A binder for the Enterococcus PTS EIIB type-3 domain-containing protein faced a mixed chemical problem: the site set aromatic and aliphatic side chains, which are costly to leave in water, beside polar and charged groups, which are costly to bury without partners. All structures and outcomes here were computed, so the verdicts reflect predicted interfaces and not measured affinities.

Target sequence: MSIQNVLLLQEHPFKWNSPPRILANILKGEFDSNHLRIKVADYQKLKQQKVSANLILIEPTAKYLKPHVERLYGNQAKVEVMELNAYTALNAPLLIQQIQENLT

Starting minibinder: DEEQRALEEFVRYLEEEARKARNPEVRRLKEEIAESFRRKAAAGLTKELLEEALAHKGRHALVFEANNPEALRRALEVARELERNILEELAQ

The two are predicted to dock like this:
């Protein structure tokens, strides 16, 4: 079983917890496995460094970034926007469902 | 100064959306979120902290538009955590 890297992308760096970080922490604690790695990064970090990812999920408030992220990462990662209801309600089960659908 | 005005404008938007809510639970949740952002706007934030608060603007606007009590309860938790962190940093 290969390791799949999932990046939750936020638009801005955050000093404290952001909704993507909250979701990532829930996923790591309750759904983490030896074949999923969940990471959080902001768009500035993506521009400055190559981050390994198989799937990039962009927070809905930054969906305009999708073509830009595809230009940078589209040859190595599937790029999608995070499901709206997962994001607004911080619904980790809905987010893991989206992740599973896009890694298969 | 630009960031301060942007945050004040966002607070006015939140307050206006809360006034429009007809469901009492939804209105109360929106009012509490707006009040949390109002306190942040009134606290005398540094530019860095104003930018941090403004980074949350889009998320709370999106939750307000969804008009879902569960999403609003979660957004209130996030708004209060942000307020606590900001005020603790200012007190240092």
């Amino acid at each position: 079983m290969s390791i799949q890297n999932v990046l939750l992308l936020q638009e801005h760096p955050f000093k404290w917890n952001s909704p993507p970080r909250i979701l990532a922490n829930i996923l790591k604690g309750e759904f983490d496995s030896n074949h999923l790695r969940i990471k959080v990064a902001d768009y500035q970090k993506l521009k400055q460094q190559k981050v390994s990812a198989n799937l990039i999920l962009i927070e809905p408030t930054a969906k305009y970034l999708k073509p830009h992220v595809e230009r940078l990462y589209g040859n190595q990662a599937k790029v999608e926007v995070m499901e709206l209801n997962a994001y607004t309600a911080l619904n980790a089960p809905l987010l893991i469902q989206q992740i599973q659908e896009n890694l298969t | 100064d630009e960031e301060q005005r942007a945050l004040e404008e966002f607070v006015r938007y939140l307050e206006e959306e809360a006034r429009k809510a007809r469901n009492p639970e939804v209105r109360r949740l929106k009012e509490e979120i707006a009040e949390s952002f109002r306190r942040k706007a009134a606290a005398g934030l540094t530019k860095e902290l104003l930018e941090e608060a403004l980074a949350h603007k889009g998320r709370h606007a999106l939750v307000f538009e969804a008009n879902n009590p569960e999403a609003l309860r979660r957004a209130l938790e996030v708004a209060r955590e942000l307020e606590r962190n900001i005020l603790e940093e200012l007190a240092q």

The binder met the target through helices 3 and 4. Each round changed the best design so far and was judged against it.

## Round 1: L62F, A71M, N85S

Binder L62 lay against target T61, L84, Y87 and T88, binder A71 against target T88, and binder N85 against target W16. Following L62F, A71M and N85S, the complex was predicted to be far less stable. No reliable pose emerged. The larger side chains may have crowded target T88, but no single change could be blamed.

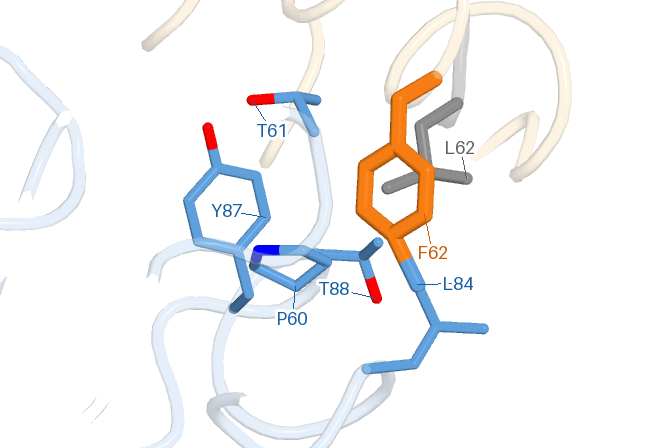
L62F near target T61, L84, Y87 and T88, with the old side chain gray, the new one orange and target residues blue. In every panel, a dashed line is a polar contact in that particular model; only those that persist from model to model count as bonds in the text.

## Round 2: H56W, R59A, I86F

Binder H56 touched target F14, R59 reached target P19 and Y87, and I86 met target W16. Applied together, H56W, R59A and I86F were predicted to be highly detrimental to binding. The binder shifted: W56 and A59 both lay on target F14, F86 only grazed target W16, and binder E48 lost its salt bridge to target K15. Redistributing bulk apparently reseated the helices less favorably.

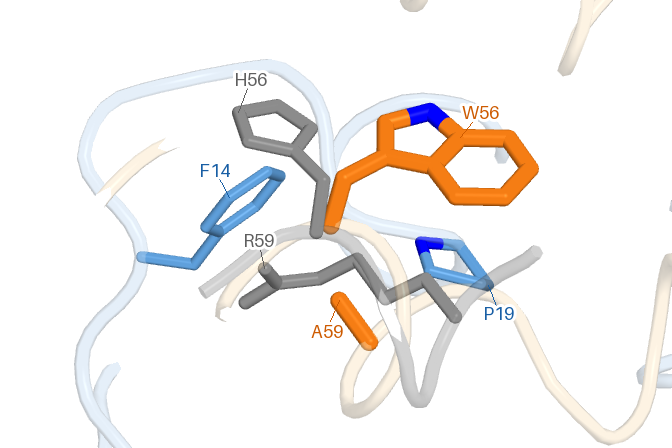
R59A and H56W near target F14 and P19, with the old binder laid onto the new pose.

## Round 3: L49E, L82Y, E89F

Binder L49 and L82 flanked target W16, while E89 formed a salt bridge with target K15. The variant with L49E, L82Y and E89F was a much weaker predicted binder. Its placement was uncertain, but putting charge beside an indole while removing a lysine's partner was plausibly costly.

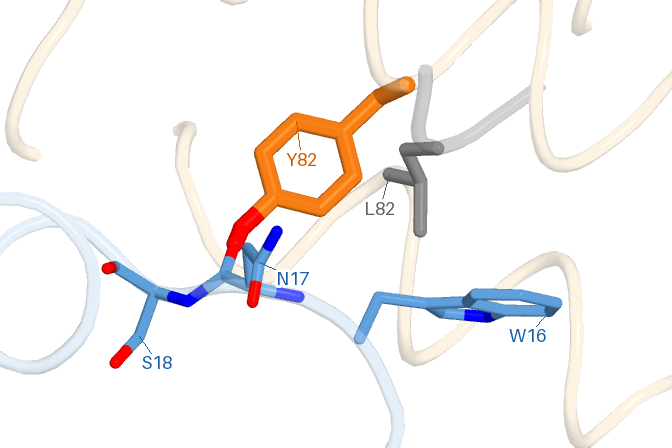
L82Y near target W16, N17 and S18.

## Round 4: A71N

The methyl group of binder A71 rested on target T88. After A71N, the modelled complex was much less stable. No dependable pose was found; the polar amide may have lacked hydrogen-bond partners there.

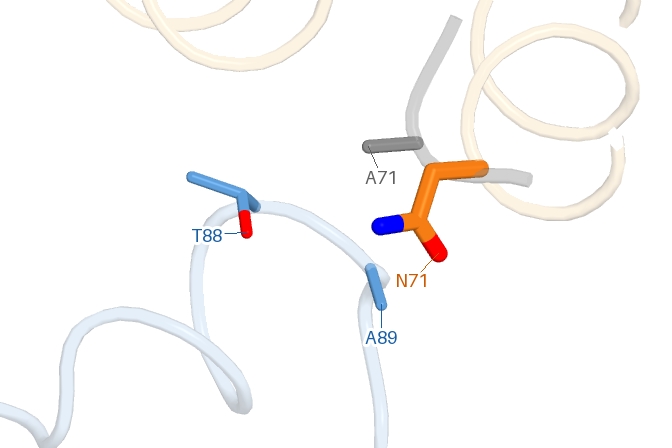
A71N near target T88 and A89.

## Round 5: V63F

Binder V63 also leaned on target T88. V63F was predicted to harm binding severely. The binder could not be placed with confidence, suggesting that a rigid ring did not fit the space valine had occupied.

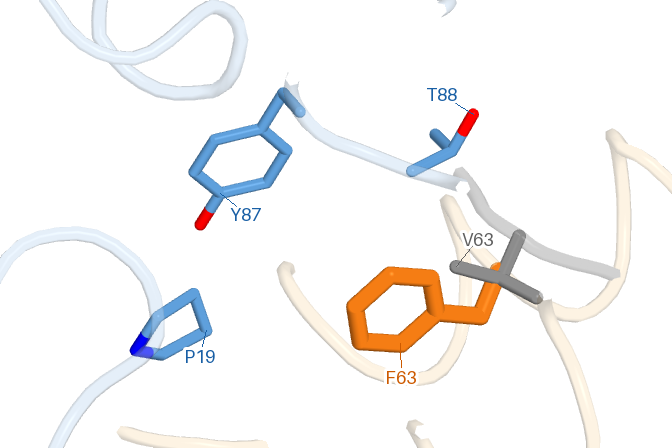
V63F near target P19, Y87 and T88.

## Round 6: E52F, A55W, R59M

Binder E52 touched target F14, K15 and W16 and hydrogen-bonded to the K15 backbone. Binder A55 faced target H12 and F14, and R59 met target P19 and Y87. With E52F, A55W and R59M, the design was expected to bind far more weakly. No clear arrangement resulted, perhaps because the added rings crowded the target loop.

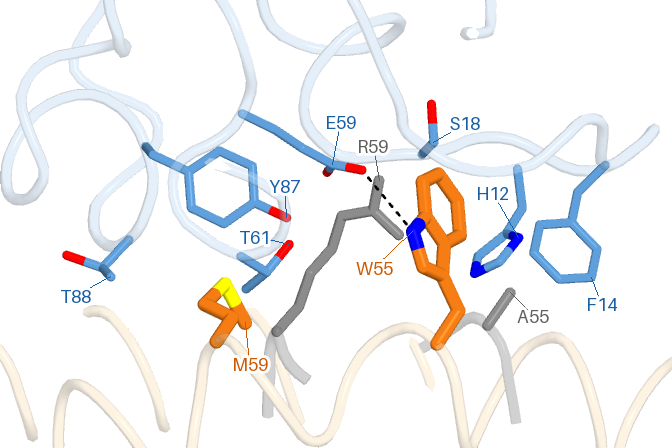
A55W and R59M near target H12, F14, Y87 and T88.

## Round 7: E52P, L62M

Binder E52 lay along the target's F14–W16 loop, and L62 beside target T61 and Y87. Following E52P and L62M, predicted stability fell sharply, leaving no trustworthy pose. Proline lacks the backbone NH that a helix needs and may have distorted helix 3, though its effect was not isolated.

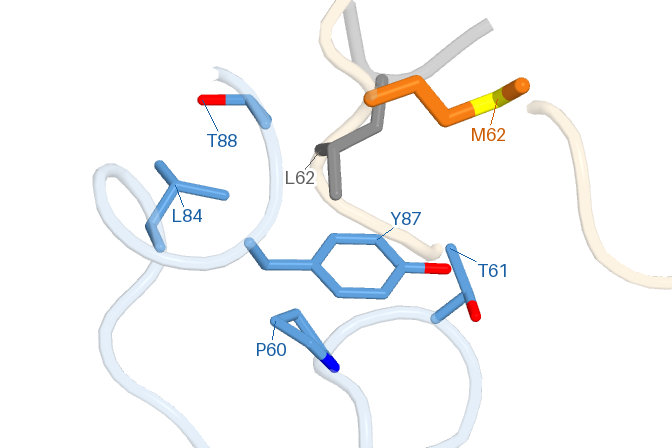
L62M near target T61, L84, Y87 and T88, with the variant laid onto the earlier pose.

## Round 8: A55V, I86Y

Binder A55 sat against target H12 and F14, and I86 against target W16. A55V with I86Y was computed to be very damaging to binding. The pose was unresolved. Both changes added volume, possibly more than this loop could accommodate.

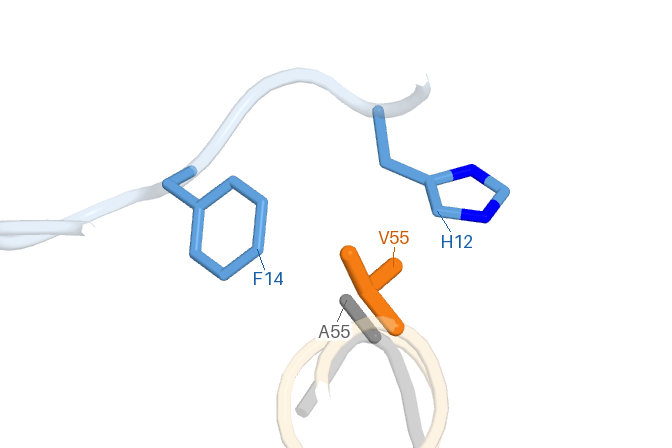
A55V near target H12 and F14, with the variant laid onto the earlier pose.

## Round 9: A61K, A66Q

Neither binder A61 nor A66 made steady contact with the target. The variant with A61K and A66Q was a stronger predicted binder and became the best design so far. Q66 hydrogen-bonded to target N85 and T88 and packed against the latter, binder E89 gained contact with target W16, and K61 still had no steady partner. Glutamine's reach and amide probably explained the gain, although the changes were not separated.

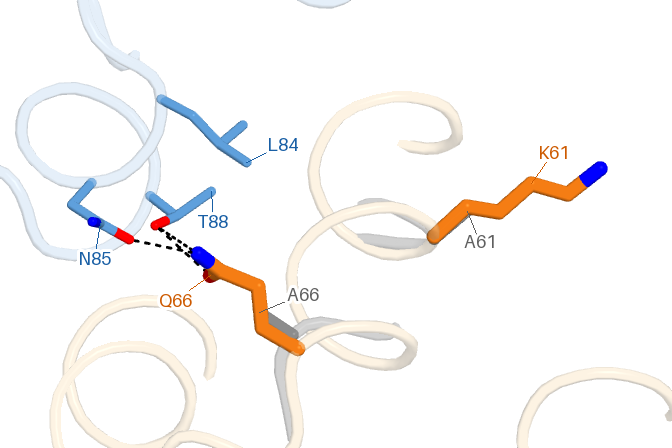
A66Q and A61K, with target L84, N85 and T88.

## Round 10: H56Q, R59A, E77A

Binder H56 touched target F14, and E77 had no regular contact. R59 now lay on target P19, Y87 and L90 and hydrogen-bonded to the target T88 backbone. After H56Q, R59A and E77A, the modelled complex was far less stable. No convincing pose remained. Losing arginine's long side chain was a plausible, unproven cause.

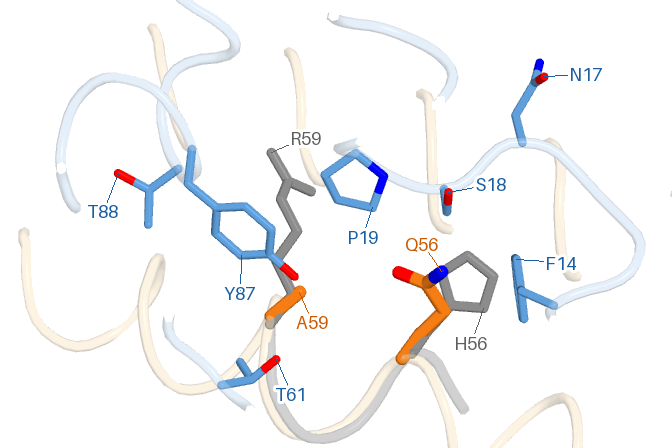
R59A and H56Q near target F14, P19, Y87 and T88.

## Round 11: L49V, R59M, N85E

Binder L49 and N85 bordered target W16, while R59 bridged target P19, Y87 and L90. L49V, R59M and N85E were predicted to impair binding greatly. Without a reliable pose the cause stayed open, though methionine could not reproduce arginine's hydrogen bond and glutamate put charge beside the indole.

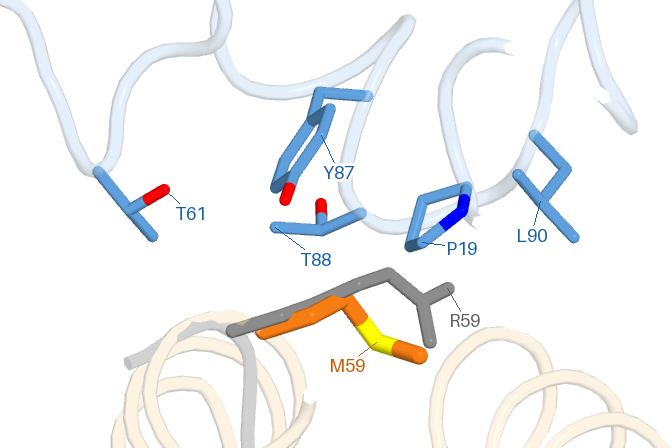
R59M near target P19, Y87, T88 and L90.

## Round 12: E52I

Binder E52 still packed along target F14, K15 and W16, hydrogen-bonding to the K15 backbone. The E52I variant was a weaker predicted binder. Isoleucine touched target K15 and W16 but lost F14 and the hydrogen bond, while binder L49 and E89 lost contact with target W16. The shorter, branched side chain apparently followed this loop less well.

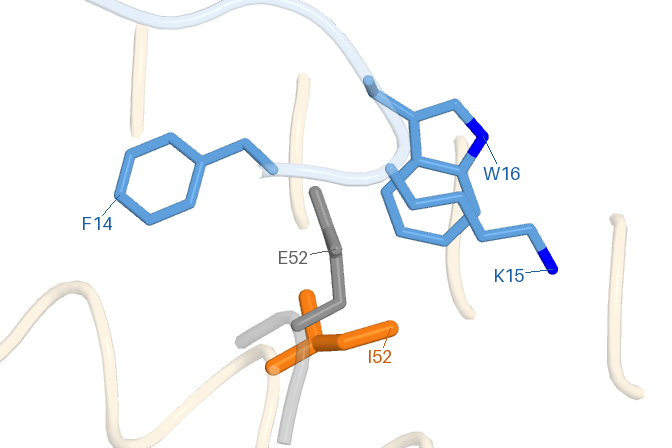
E52I near target F14, K15 and W16.

## Round 13: L62V, A71V

Binder L62 rested on target T61 and Y87, and A71 on target T88 and A89. Following L62V and A71V, the computed complex was much less stable. V71 kept its contacts, but V62 merely brushed target T61, L84 and T88, and the salt bridge from binder E48 to target K15 vanished. Valine was probably too short at position 62.

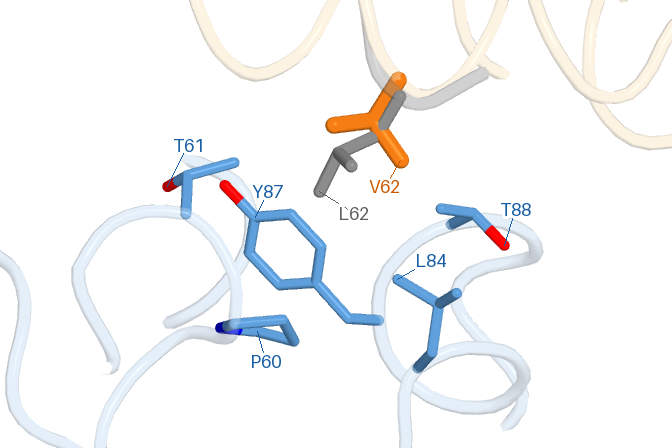
L62V near target T61, L84, Y87 and T88.

## Round 14: R59W

Binder R59 spanned target P19, Y87 and L90 and hydrogen-bonded to the target T88 backbone. R59W was predicted to benefit binding and was carried forward. Tryptophan kept those packing partners and bonded instead to the target Y87 backbone, while binder A71 lost contact with target T88. The indole likely suited this nonpolar patch by combining a broad face with a hydrogen-bond donor.

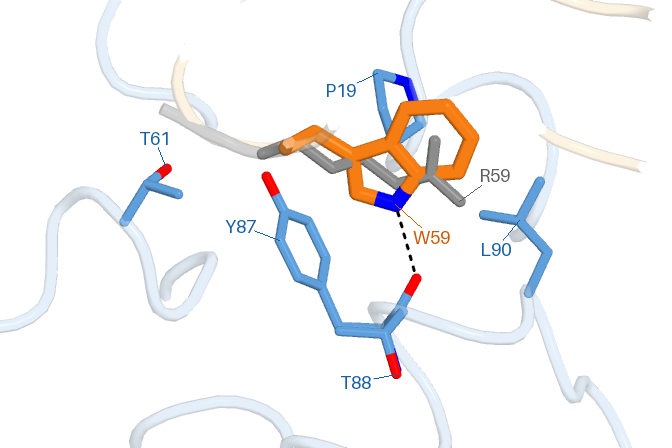
R59W near target P19, Y87, T88 and L90.

## Round 15: A71I

Binder A71 now touched only target A89. The A71I variant was predicted to bind about equally well and was not kept. I71 retained that contact. Binder H56 gained target S18 and P19, and W59 bonded to the target T88 backbone, but binder L62, V63 and Q66 lost links to target T61, T88 and N85, respectively. Gains and losses seemingly cancelled.

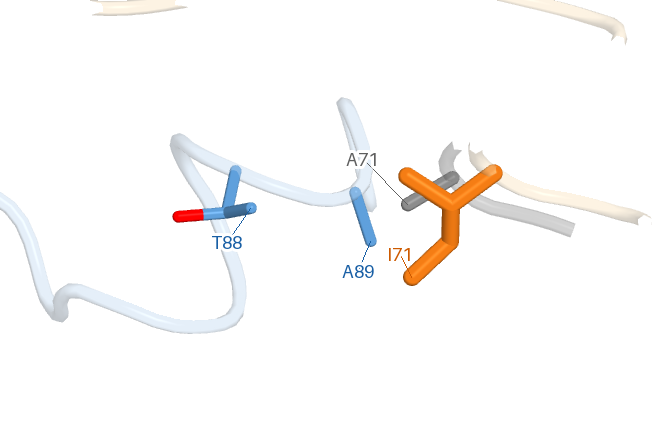
A71I near target T88 and A89.

## Round 16: R12A, H56Q, R74K

Binder R12 had no steady target contact, H56 touched target F14, and R74 packed on target L90 while hydrogen-bonding to the target A89 and L90 backbone. After R12A, H56Q and R74K, the modelled complex was more stable, and all three were kept. Q56 covered target F14, S18 and P19, K74 lost only the L90 hydrogen bond, and A12 remained uninvolved. Binder L82 gained target F14, while L49 left target W16 and E52 lost its backbone bond. Wider coverage of the loop may have helped, but no change earned individual credit. H56Q's presence here suggested that it had not alone caused the loss in round 10.

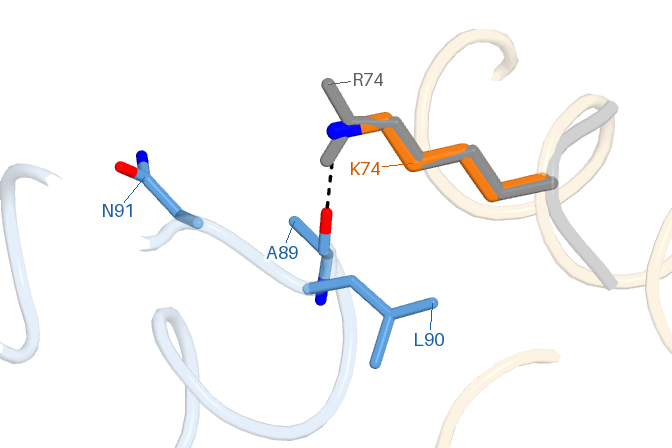
R74K near target A89, L90 and N91.

## Round 17: W59D, L62V

Binder W59 covered target P19, Y87 and L90, and L62 met target T61 and Y87. W59D with L62V was predicted to be strongly detrimental to binding. No credible pose was obtained. Both changes removed nonpolar surface, and aspartate probably brought an unpaired charge to a hydrophobic patch.

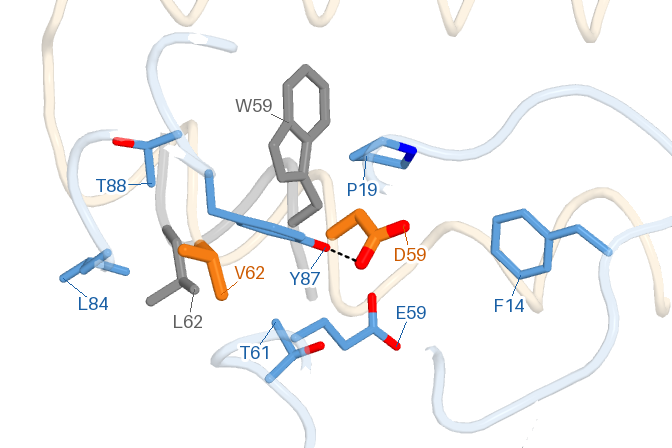
W59D and L62V near target P19, T61, Y87 and T88.

## What the predictions favored

The best design overall came from round 16 and carried R12A, H56Q, R59W, A61K, A66Q and R74K. Its interface was confidently modelled, and its predicted binding was far better than the starting design's.

Final sequence: DEEQRALEEFVAYLEEEARKARNPEVRRLKEEIAESFRRKAAAGLTKELLEEALAQKGWHKLVFEQNNPEALRKALEVARELERNILEELAQ

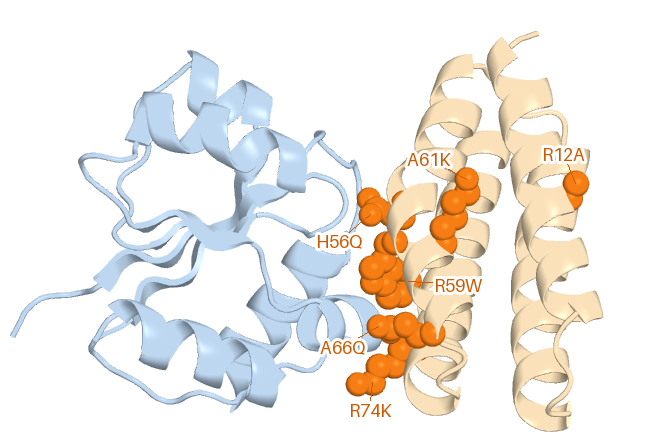
The final complex, with the target pale blue, the binder pale orange and side chains that differ from the start as orange spheres.

At the center, the predictions favored a broad hydrogen-bond donor at binder position 59, with tryptophan preferred over arginine against target P19, Y87 and L90. Beside it, the best design kept leucine at 62 against target T61 and Y87 and compact valine at 63 against target T88. Polar residues served the edges: binder Q66 bonded to target N85 and T88, and binder K74 to the target A89 backbone.

Along the target's F14–P19 loop, the favored arrangement placed small A55 and flexible Q56 against target F14, surrounded target W16 with binder E52, L82, N85 and I86, and paired binder E89 with target K15.

The predictions argued directly against phenylalanine at binder position 63, isoleucine at 52 and asparagine at 71, where a larger nonpolar residue was tolerated. Less certainly, because the changes came in groups, they discouraged shortening 59 or 62, putting proline in helix 3, and adding aromatic bulk or new charge around target F14 and W16.